The surface this nanobody covers on its target, an HNH endonuclease, is made largely of a proline-rich loop near the start of the chain and a neighbouring helix. The loop presents backbone groups and polar side chains, while the helix presents a leucine, a glutamate and a methionine. Every structure and every change in binding here is computed, not measured.

The target sequence is: MPFSPDSGTQVLSPPPKPSGCELCQRASPLTKHHLIPRTLHNKPRYQKRHSREERLTAIVWLCHPCHKHIHRLYSERELADRLASLEALMNDADIRAFVDWLATKPSGFKPKSPGRKRR

The starting nanobody is: EVQLVESGGGLVQPGGSLTLSCAASGSSFSFISMAWYRQAPGKKRELVAEIFYNGNLYYMDSVKGRFTISRDNAKNSVYLQMNSLRAEDTAVYYCAARPLRPLGGSSLHWGQGTLVTVSS

Folding the sequences together gives this model.
């Protein structure tokens, strides 16, 4: 039966580009953020959890400031392990604080990089 | 499960008006945006208008000033008021909803489409 959970044969395509950032909703040039960052796609942990098609198509469209900021806050492994959905990204308190602030700015605004916040 | 049902398409003369409606039914799900796309014969589907949860609006250049997207959150509905219609607006119009994604990838939710024909 092609409907079983082990099918992994769902045909997915990346979502089409929206008119604005999926985090801050500003109209701005957008880049793809792979929810499983591409550098991890060949690691066995992520190959076991996600089909190749899922890893290649599970993206969100982010403006450059939002995309850059989430990578400043979190390592690629942290993003892939805990923040691998738009809902998880939006619910993260530190991401939310930056996004809410950025959303008040004009579309062409390019924030200066804040100090690195890692662990 | 989310279902999108469009209505309001039809035949109209150039310069005329139509209002498209799209109702979302099923499980209440947070959407980042709702949008109207259109596809004319032989052309790629293109984004016409989009309204984000925070109220931000987008219109493609060729429809600015003629089309207005709006929403009614209480009814989970989005509308496209189309004025000053032109022959090049002839297309199948699709309602789309961009959901918060589960872990892993997913597409937009799409309606079935409603045909708009602008012809003398």
């Amino acid at each position: 039966m092609p409907f079983s959970p082990d099918s992994g044969t769902q045909v997915l395509s990346p979502p089409p580009k929206p008119s604005g950032c999926e985090l801050c909703q500003r109209a701005s040039p957008l880049t793809k953020h792979h929810l499983i960052p591409r550098t991890l796609h060949n690691k066995p942990r992520y190959q076991k959890r996600h089909s190749r098609e899922e890893r290649l198509t599970a993206i969100v469209w982010l403006c450059h400031p939002c995309h850059k900021h989430i990578h400043r806050l979190y390592s690629e492994r942290e993003l892939a392990d805990r923040l691998a959905s738009l809902e998880a990204l939006m619910n993260d308190a530190d991401i939310r604080a930056f996004v809410d602030w950025l959303a008040t700015k004009p579309s062409g605004f390019k924030p200066k990089s804040p100090g690195r916040k890692r662990r | 499960e989310v279902q999108l049902v469009e209505s309001g398409g039809g035949l109209v003369q150039p310069g005329g008006s139509l209002t498209l409606s799209c109702a979302a039914s099923g499980s209440s799900f947070s959407f980042i945006s709702m949008a109207w796309y259109r596809q004319a014969p032989g052309k790629k589907r293109e984004l016409v208008a989009e309204i984000f949860y925070n109220g931000n609006l987008y219109y493609m250049d060729s429809v600015k000033g003629r089309f207005t997207i709006s929403r009614d959150n209480a009814k989970n509905s989005v509308y496209l008021q189309m004025n000053s219609l032109r022959a090049e607006d002839t297309a199948v119009y699709y309602c789309a909803a961009r959901p918060l994604r589960p872990l892993g990838g997913s597409s937009l939710h799409w309606g079935q489409g409603t045909l708009v024909t602008v012809s003398s």

Residues are numbered sequentially along each chain, not by an antibody scheme. At the outset, the binder's I32 in CDR1 and L100 in CDR3 rest on the helix around target L86. CDR2 meets the target loop at S19, G20 and Q25, and CDR3 meets it at P16, P18 and E22. Each step makes one substitution in the working design, the best so far, and is compared with it.

What happens with L to W at position 108, in CDR3?

Prediction: The variant is far less likely to bind, by the model, so L108 stays. The leucine lies against target P16, whereas with tryptophan the nanobody cannot be placed reliably. The double ring may be too bulky here, though there is no trustworthy structure to confirm it.

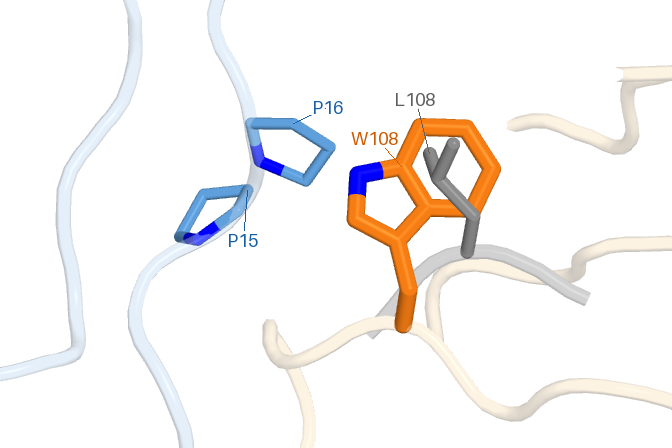
L to W at position 108 beside target P15 and P16, with the old side chain gray, the new one orange and target residues blue. Throughout, dashed lines are the polar contacts of just the one model drawn; the text goes by what most predictions agree on, which may be fewer bonds.

How does Y to L at position 53, in CDR2, fare?

Prediction: Binding becomes far more likely, by the model, and L53 joins the working design. Both side chains only graze target Q25. Elsewhere, binder I32 gains contact with Q25 and binder N54 loses a hydrogen bond to it. The smaller residue may let the loops settle differently, but these contacts do not explain so large a gain.

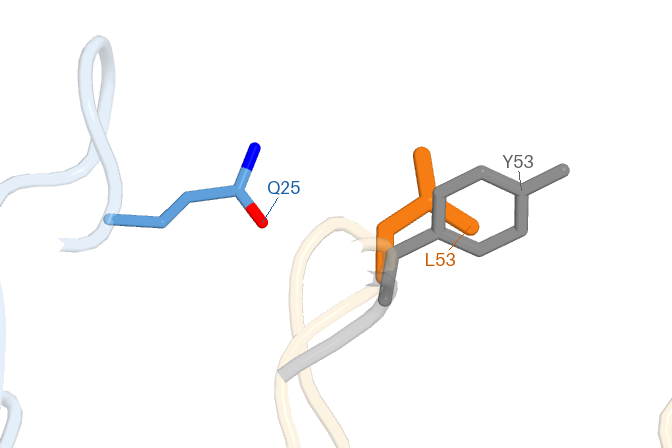
Y to L at position 53, with target Q25.

What follows from L to F at position 100, in CDR3?

Prediction: The model finds this design far less likely to bind, and L100 is kept. Leucine touches target L86 and M90 and makes a backbone hydrogen bond with E87. Phenylalanine retains only M90, while binder I32 leaves L86 and M90 for target E22. The rigid ring seems to disturb the fit of the whole hydrophobic patch.

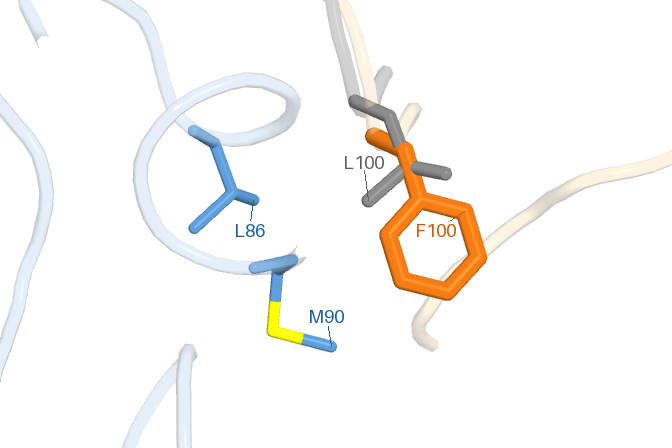
L to F at position 100, with target L86 and M90.

What about S to G at position 106, also in CDR3?

Prediction: Binding is about as likely as before, by the model, and S106 remains. Serine has no stable contact with the target, and glycine merely brushes target P15, so removing the side chain apparently costs little.

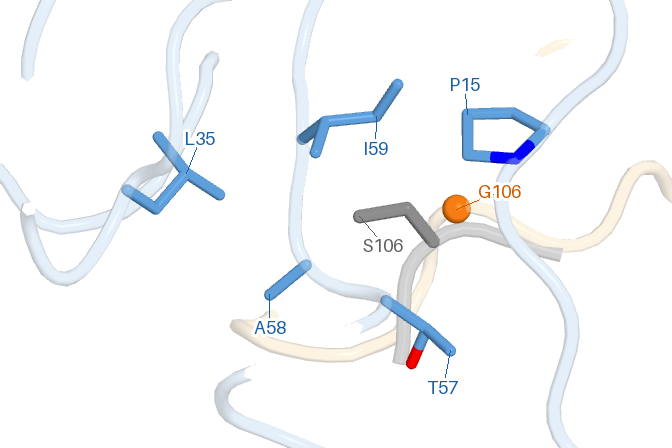
S to G at position 106, with target P15, L35, T57, A58 and I59.

Where does R to N at position 101, in CDR3, leave the design?

Prediction: The model sees essentially no change in the chance of binding, so R101 stays. Arginine forms a salt bridge with target E87, which asparagine hardly reaches. A salt bridge can be worth little when water competes for both charges, and that may apply here.

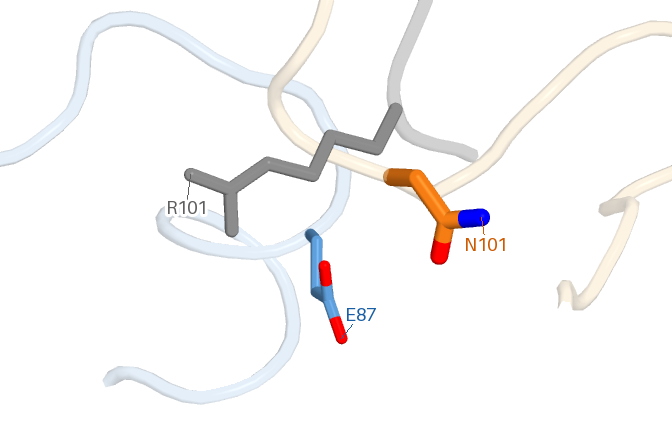
R to N at position 101, with target E87.

What does F to N at position 52, in CDR2, do?

Prediction: It makes the nanobody far less likely to bind, by the model, and is dropped. Phenylalanine lies across target S19, G20 and Q25, and with asparagine no dependable arrangement of the complex emerges. Glycine leaves the target backbone exposed, and a broad ring plausibly covers it better than a small amide can.

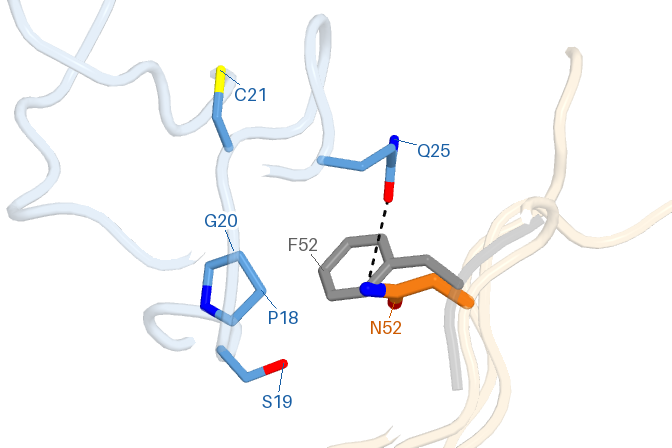
F to N at position 52, with target P18 through C21 and Q25.

How does the design respond to N to R at position 54, in CDR2?

Prediction: It is more likely to bind, by the model, and R54 is carried forward. Like asparagine, arginine rests on target Q25 and hydrogen-bonds to it through its own backbone. It also reaches target A103 and forms a salt bridge with target D100, while binder N56 gains packing against Q25. Its length and charge appear to extend the interface onto another helix.

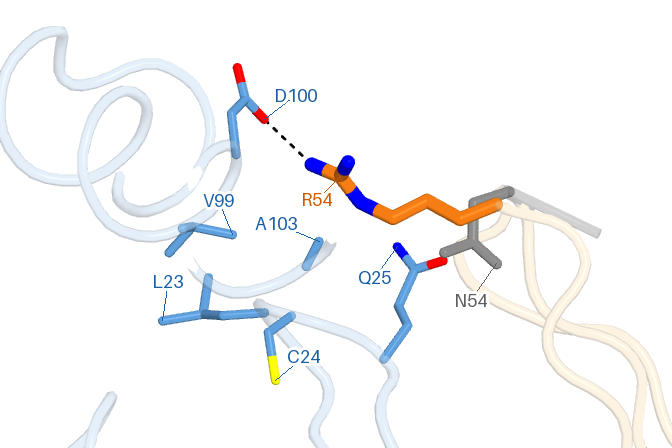
N to R at position 54, with target residues including Q25, D100 and A103.

And R to K at position 54?

Prediction: Lysine leaves the design less likely to bind, by the model, so R54 stays. This residue still holds target Q25 but loses D100 and A103. Binder L53 also loses a backbone hydrogen bond to Q25, and binder S107 comes off target P15. Positive charge alone seems insufficient, perhaps because lysine lacks arginine's reach and flat, branched tip.

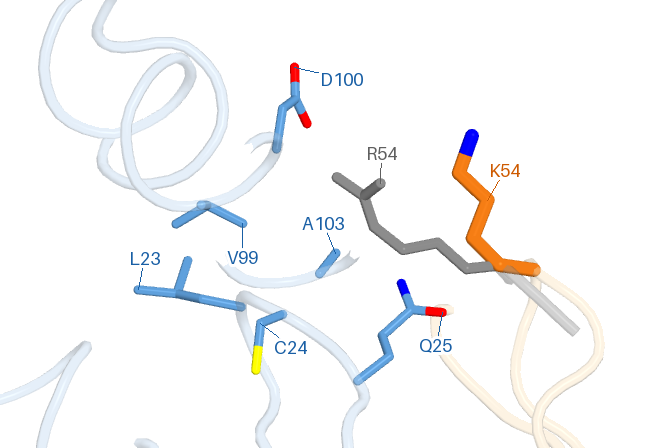
R to K at position 54, with target residues including Q25, D100 and A103.

What comes of G to K at position 105, in CDR3?

Prediction: The two designs are about equally likely to bind, by the model, and G105 is retained. Glycine skims target L12 through P15, T57 and A58, while lysine finds no lasting partner and may point into solvent. Binder L100 gains packing on target E87, to no evident benefit.

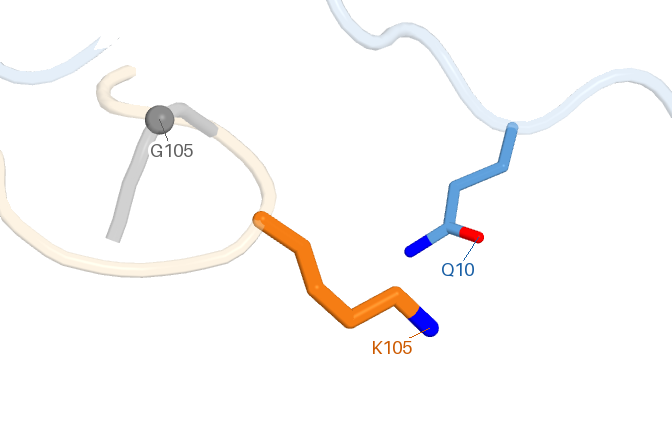
G to K at position 105 near target Q10, with the old binder laid onto the new pose.

What should we expect from S to R at position 106?

Prediction: By the model, this variant is more likely to bind, and it becomes the working design. Serine at this stage only grazes target L12 and S13. Arginine lies against target P15 and V60, pairs with E22 and hydrogen-bonds to the backbone of I59. The site appears to suit both its hydrocarbon stem and its charged tip, outweighing the loss of binder L100's backbone bond to target E87 and binder S107's contact with P15.

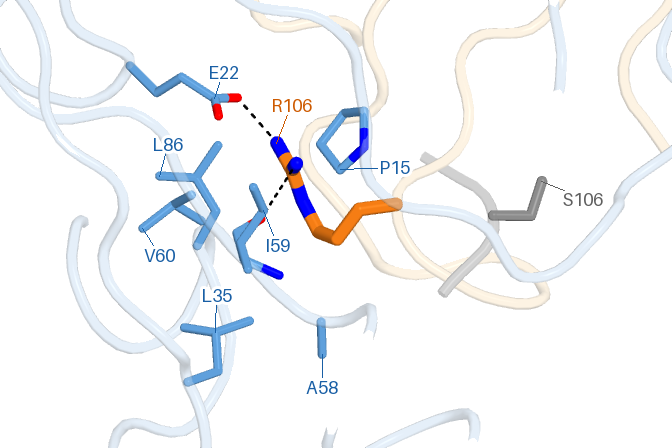
S to R at position 106, with target residues including P15, E22, I59 and V60.

How does R to L at position 54 compare?

Prediction: The chance of binding falls, by the model, and R54 is kept. Leucine preserves this position's contacts with target Q25 but gives up A103 and the D100 salt bridge. The binder shifts, and its I32 and L53 lose their packing and hydrogen bond, respectively, with Q25. Taken with asparagine and lysine, this suggests that reaching the helix is what sets arginine apart.

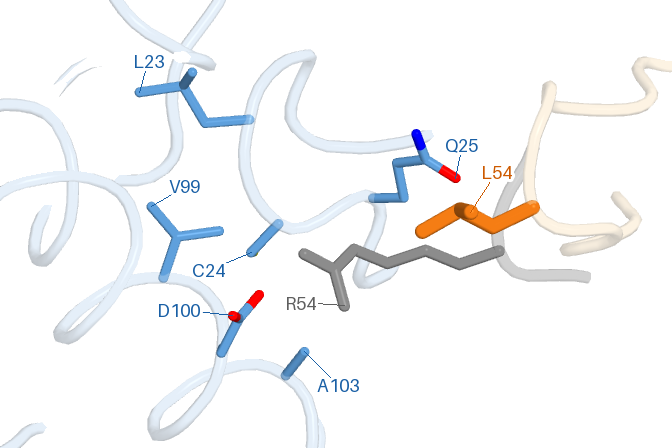
R to L at position 54, with target residues including Q25, D100 and A103.

What is the effect of I to N at position 32, in CDR1?

Prediction: The model rates it less likely to bind, so I32 remains. Isoleucine spans target Q25, L86 and M90. Asparagine keeps only L86 and adds a hydrogen bond to the backbone of target E22. Binder L53 also loses its bond to Q25, and binder R54 leaves target A103. The new polar contact apparently cannot repay these losses.

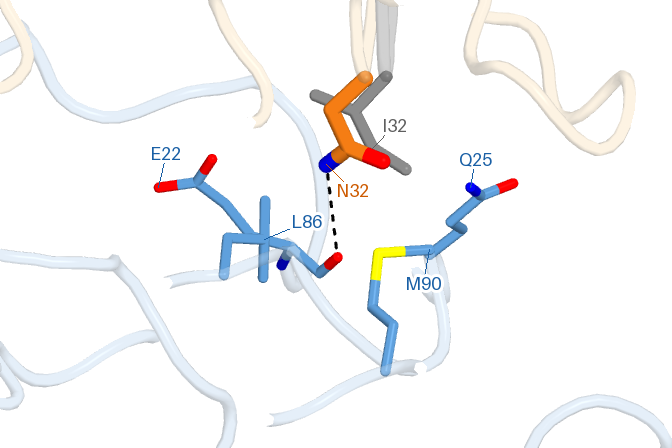
I to N at position 32, with target E22, Q25, L86 and M90.

What happens with P to Y at position 99, in CDR3?

Prediction: Binding is less likely, by the model, and the binder keeps P99. Neither residue does more than brush target L86, so the cause is probably indirect. Binder L100 regains its backbone bond with target E87, but binder P102 loses target S85, and binder R106 loses target P15 and the E22 salt bridge. Proline restricts the backbone and may hold CDR3 in shape for those contacts.

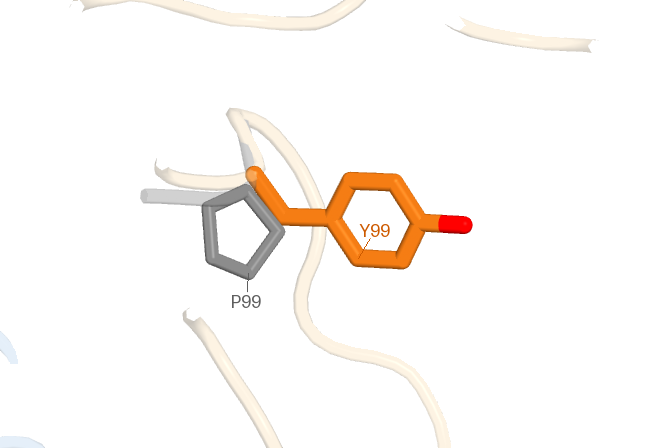
P to Y at position 99, with no target residue close enough to be drawn.

How does I to Y at position 32 turn out?

Prediction: This design is far less likely to bind, by the model, and is set aside. Tyrosine touches target E22 and L86 and bonds to the E22 backbone, but gives up Q25 and M90. Binder L53 and R54 both lose their backbone bonds to Q25, and R54 loses target A103. The large ring may be pushing CDR2 out of place.

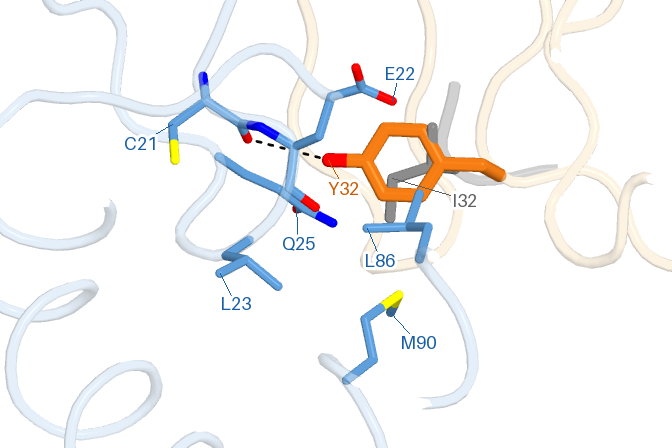
I to Y at position 32, with target residues including E22, Q25, L86 and M90.

What about L to V at position 100?

Prediction: The model finds binding neither clearly more nor less likely, so L100 stays. Valine keeps target M90, trades L86 for E87 and makes the backbone hydrogen bond with E87. The position seems to accept a smaller aliphatic residue much more readily than phenylalanine.

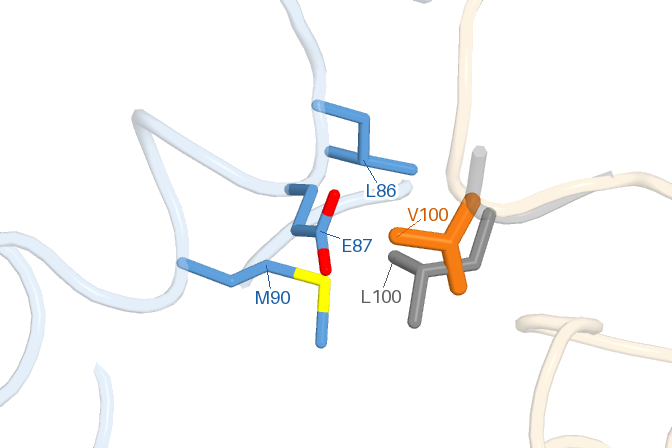
L to V at position 100, with target L86, E87 and M90.

Where does F to D at position 52 lead?

Prediction: The nanobody becomes far less likely to bind, by the model, and F52 is retained. Without the ring over target S19, G20 and Q25, its placement is again uncertain. Since neutral asparagine does similar harm, the missing ring is a likelier cause than the added charge.

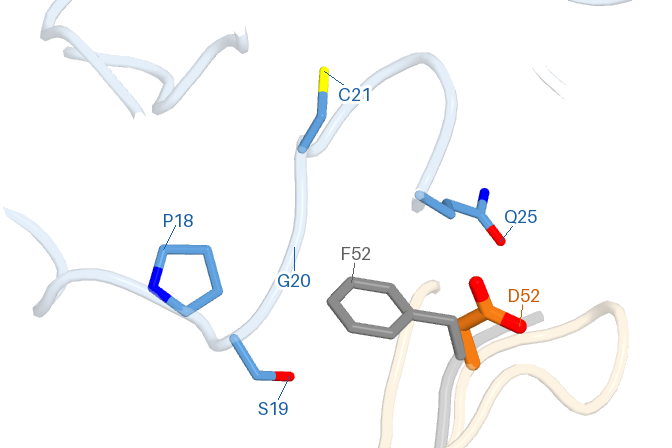
F to D at position 52 near target P18 through C21 and Q25, with the variant laid onto the earlier design's pose.

What does I to Q at position 32 bring?

Prediction: With glutamine, binding is far less likely, by the model, so I32 stays. Like asparagine, it bonds to the backbone of target E22 and keeps L86 while losing Q25 and M90. Binder F52 gains target P18, but binder L53, R54 and R98 lose contacts with target Q25, A103 and E22, respectively. A polar group seems ill suited here, though the contacts do not clearly explain why glutamine costs more than asparagine.

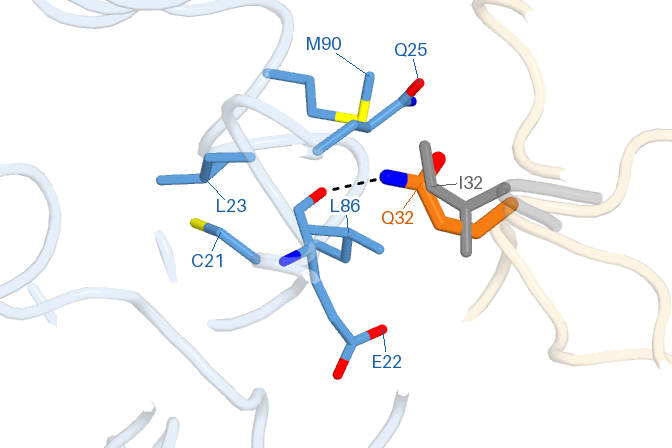
I to Q at position 32, with target residues including E22, Q25, L86 and M90.

The best design carries Y to L at position 53, N to R at position 54 and S to R at position 106. By the model, it is far more likely to bind than the start, and its interface is predicted with confidence.

Its sequence is: EVQLVESGGGLVQPGGSLTLSCAASGSSFSFISMAWYRQAPGKKRELVAEIFLRGNLYYMDSVKGRFTISRDNAKNSVYLQMNSLRAEDTAVYYCAARPLRPLGGRSLHWGQGTLVTVSS

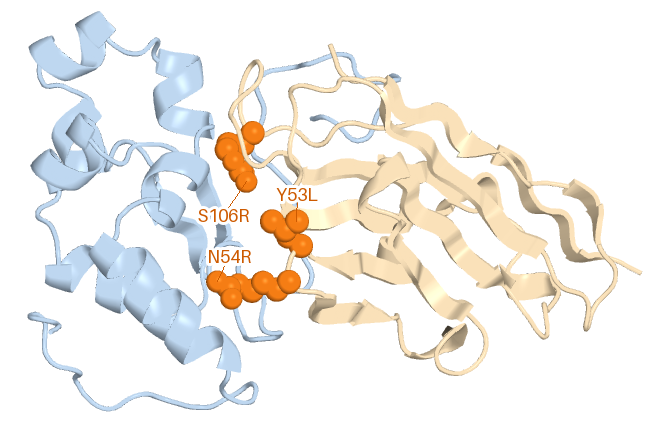
The whole final complex, with the target pale blue, the binder pale orange and the side chains that differ from the start as orange spheres.

What, then, does this target want from a binder? The predictions favor a phenylalanine ring at binder position 52 over target S19, G20 and Q25, and aliphatic side chains against the helix bearing L86 and M90: isoleucine at 32, and leucine or valine at 100. They favor arginine at 54, reaching target D100 and A103, and at 106, reaching target E22, P15, I59 and V60. Leucine at 53 and proline at 99 are each preferred to tyrosine, possibly for loop shape, and leucine suits 108 beside target P16. Binder positions 101 and 105 tolerate the substitutions tried, while binder E50, N56 and R98 hydrogen-bond to the target loop but remain untested.

The predictions disfavor bulky aromatic residues at binder positions 32, 100 and 108, small polar or acidic residues at 52, and lysine or leucine in place of R54. They also weigh against polar side chains at 32, which gain a hydrogen bond at the expense of packing.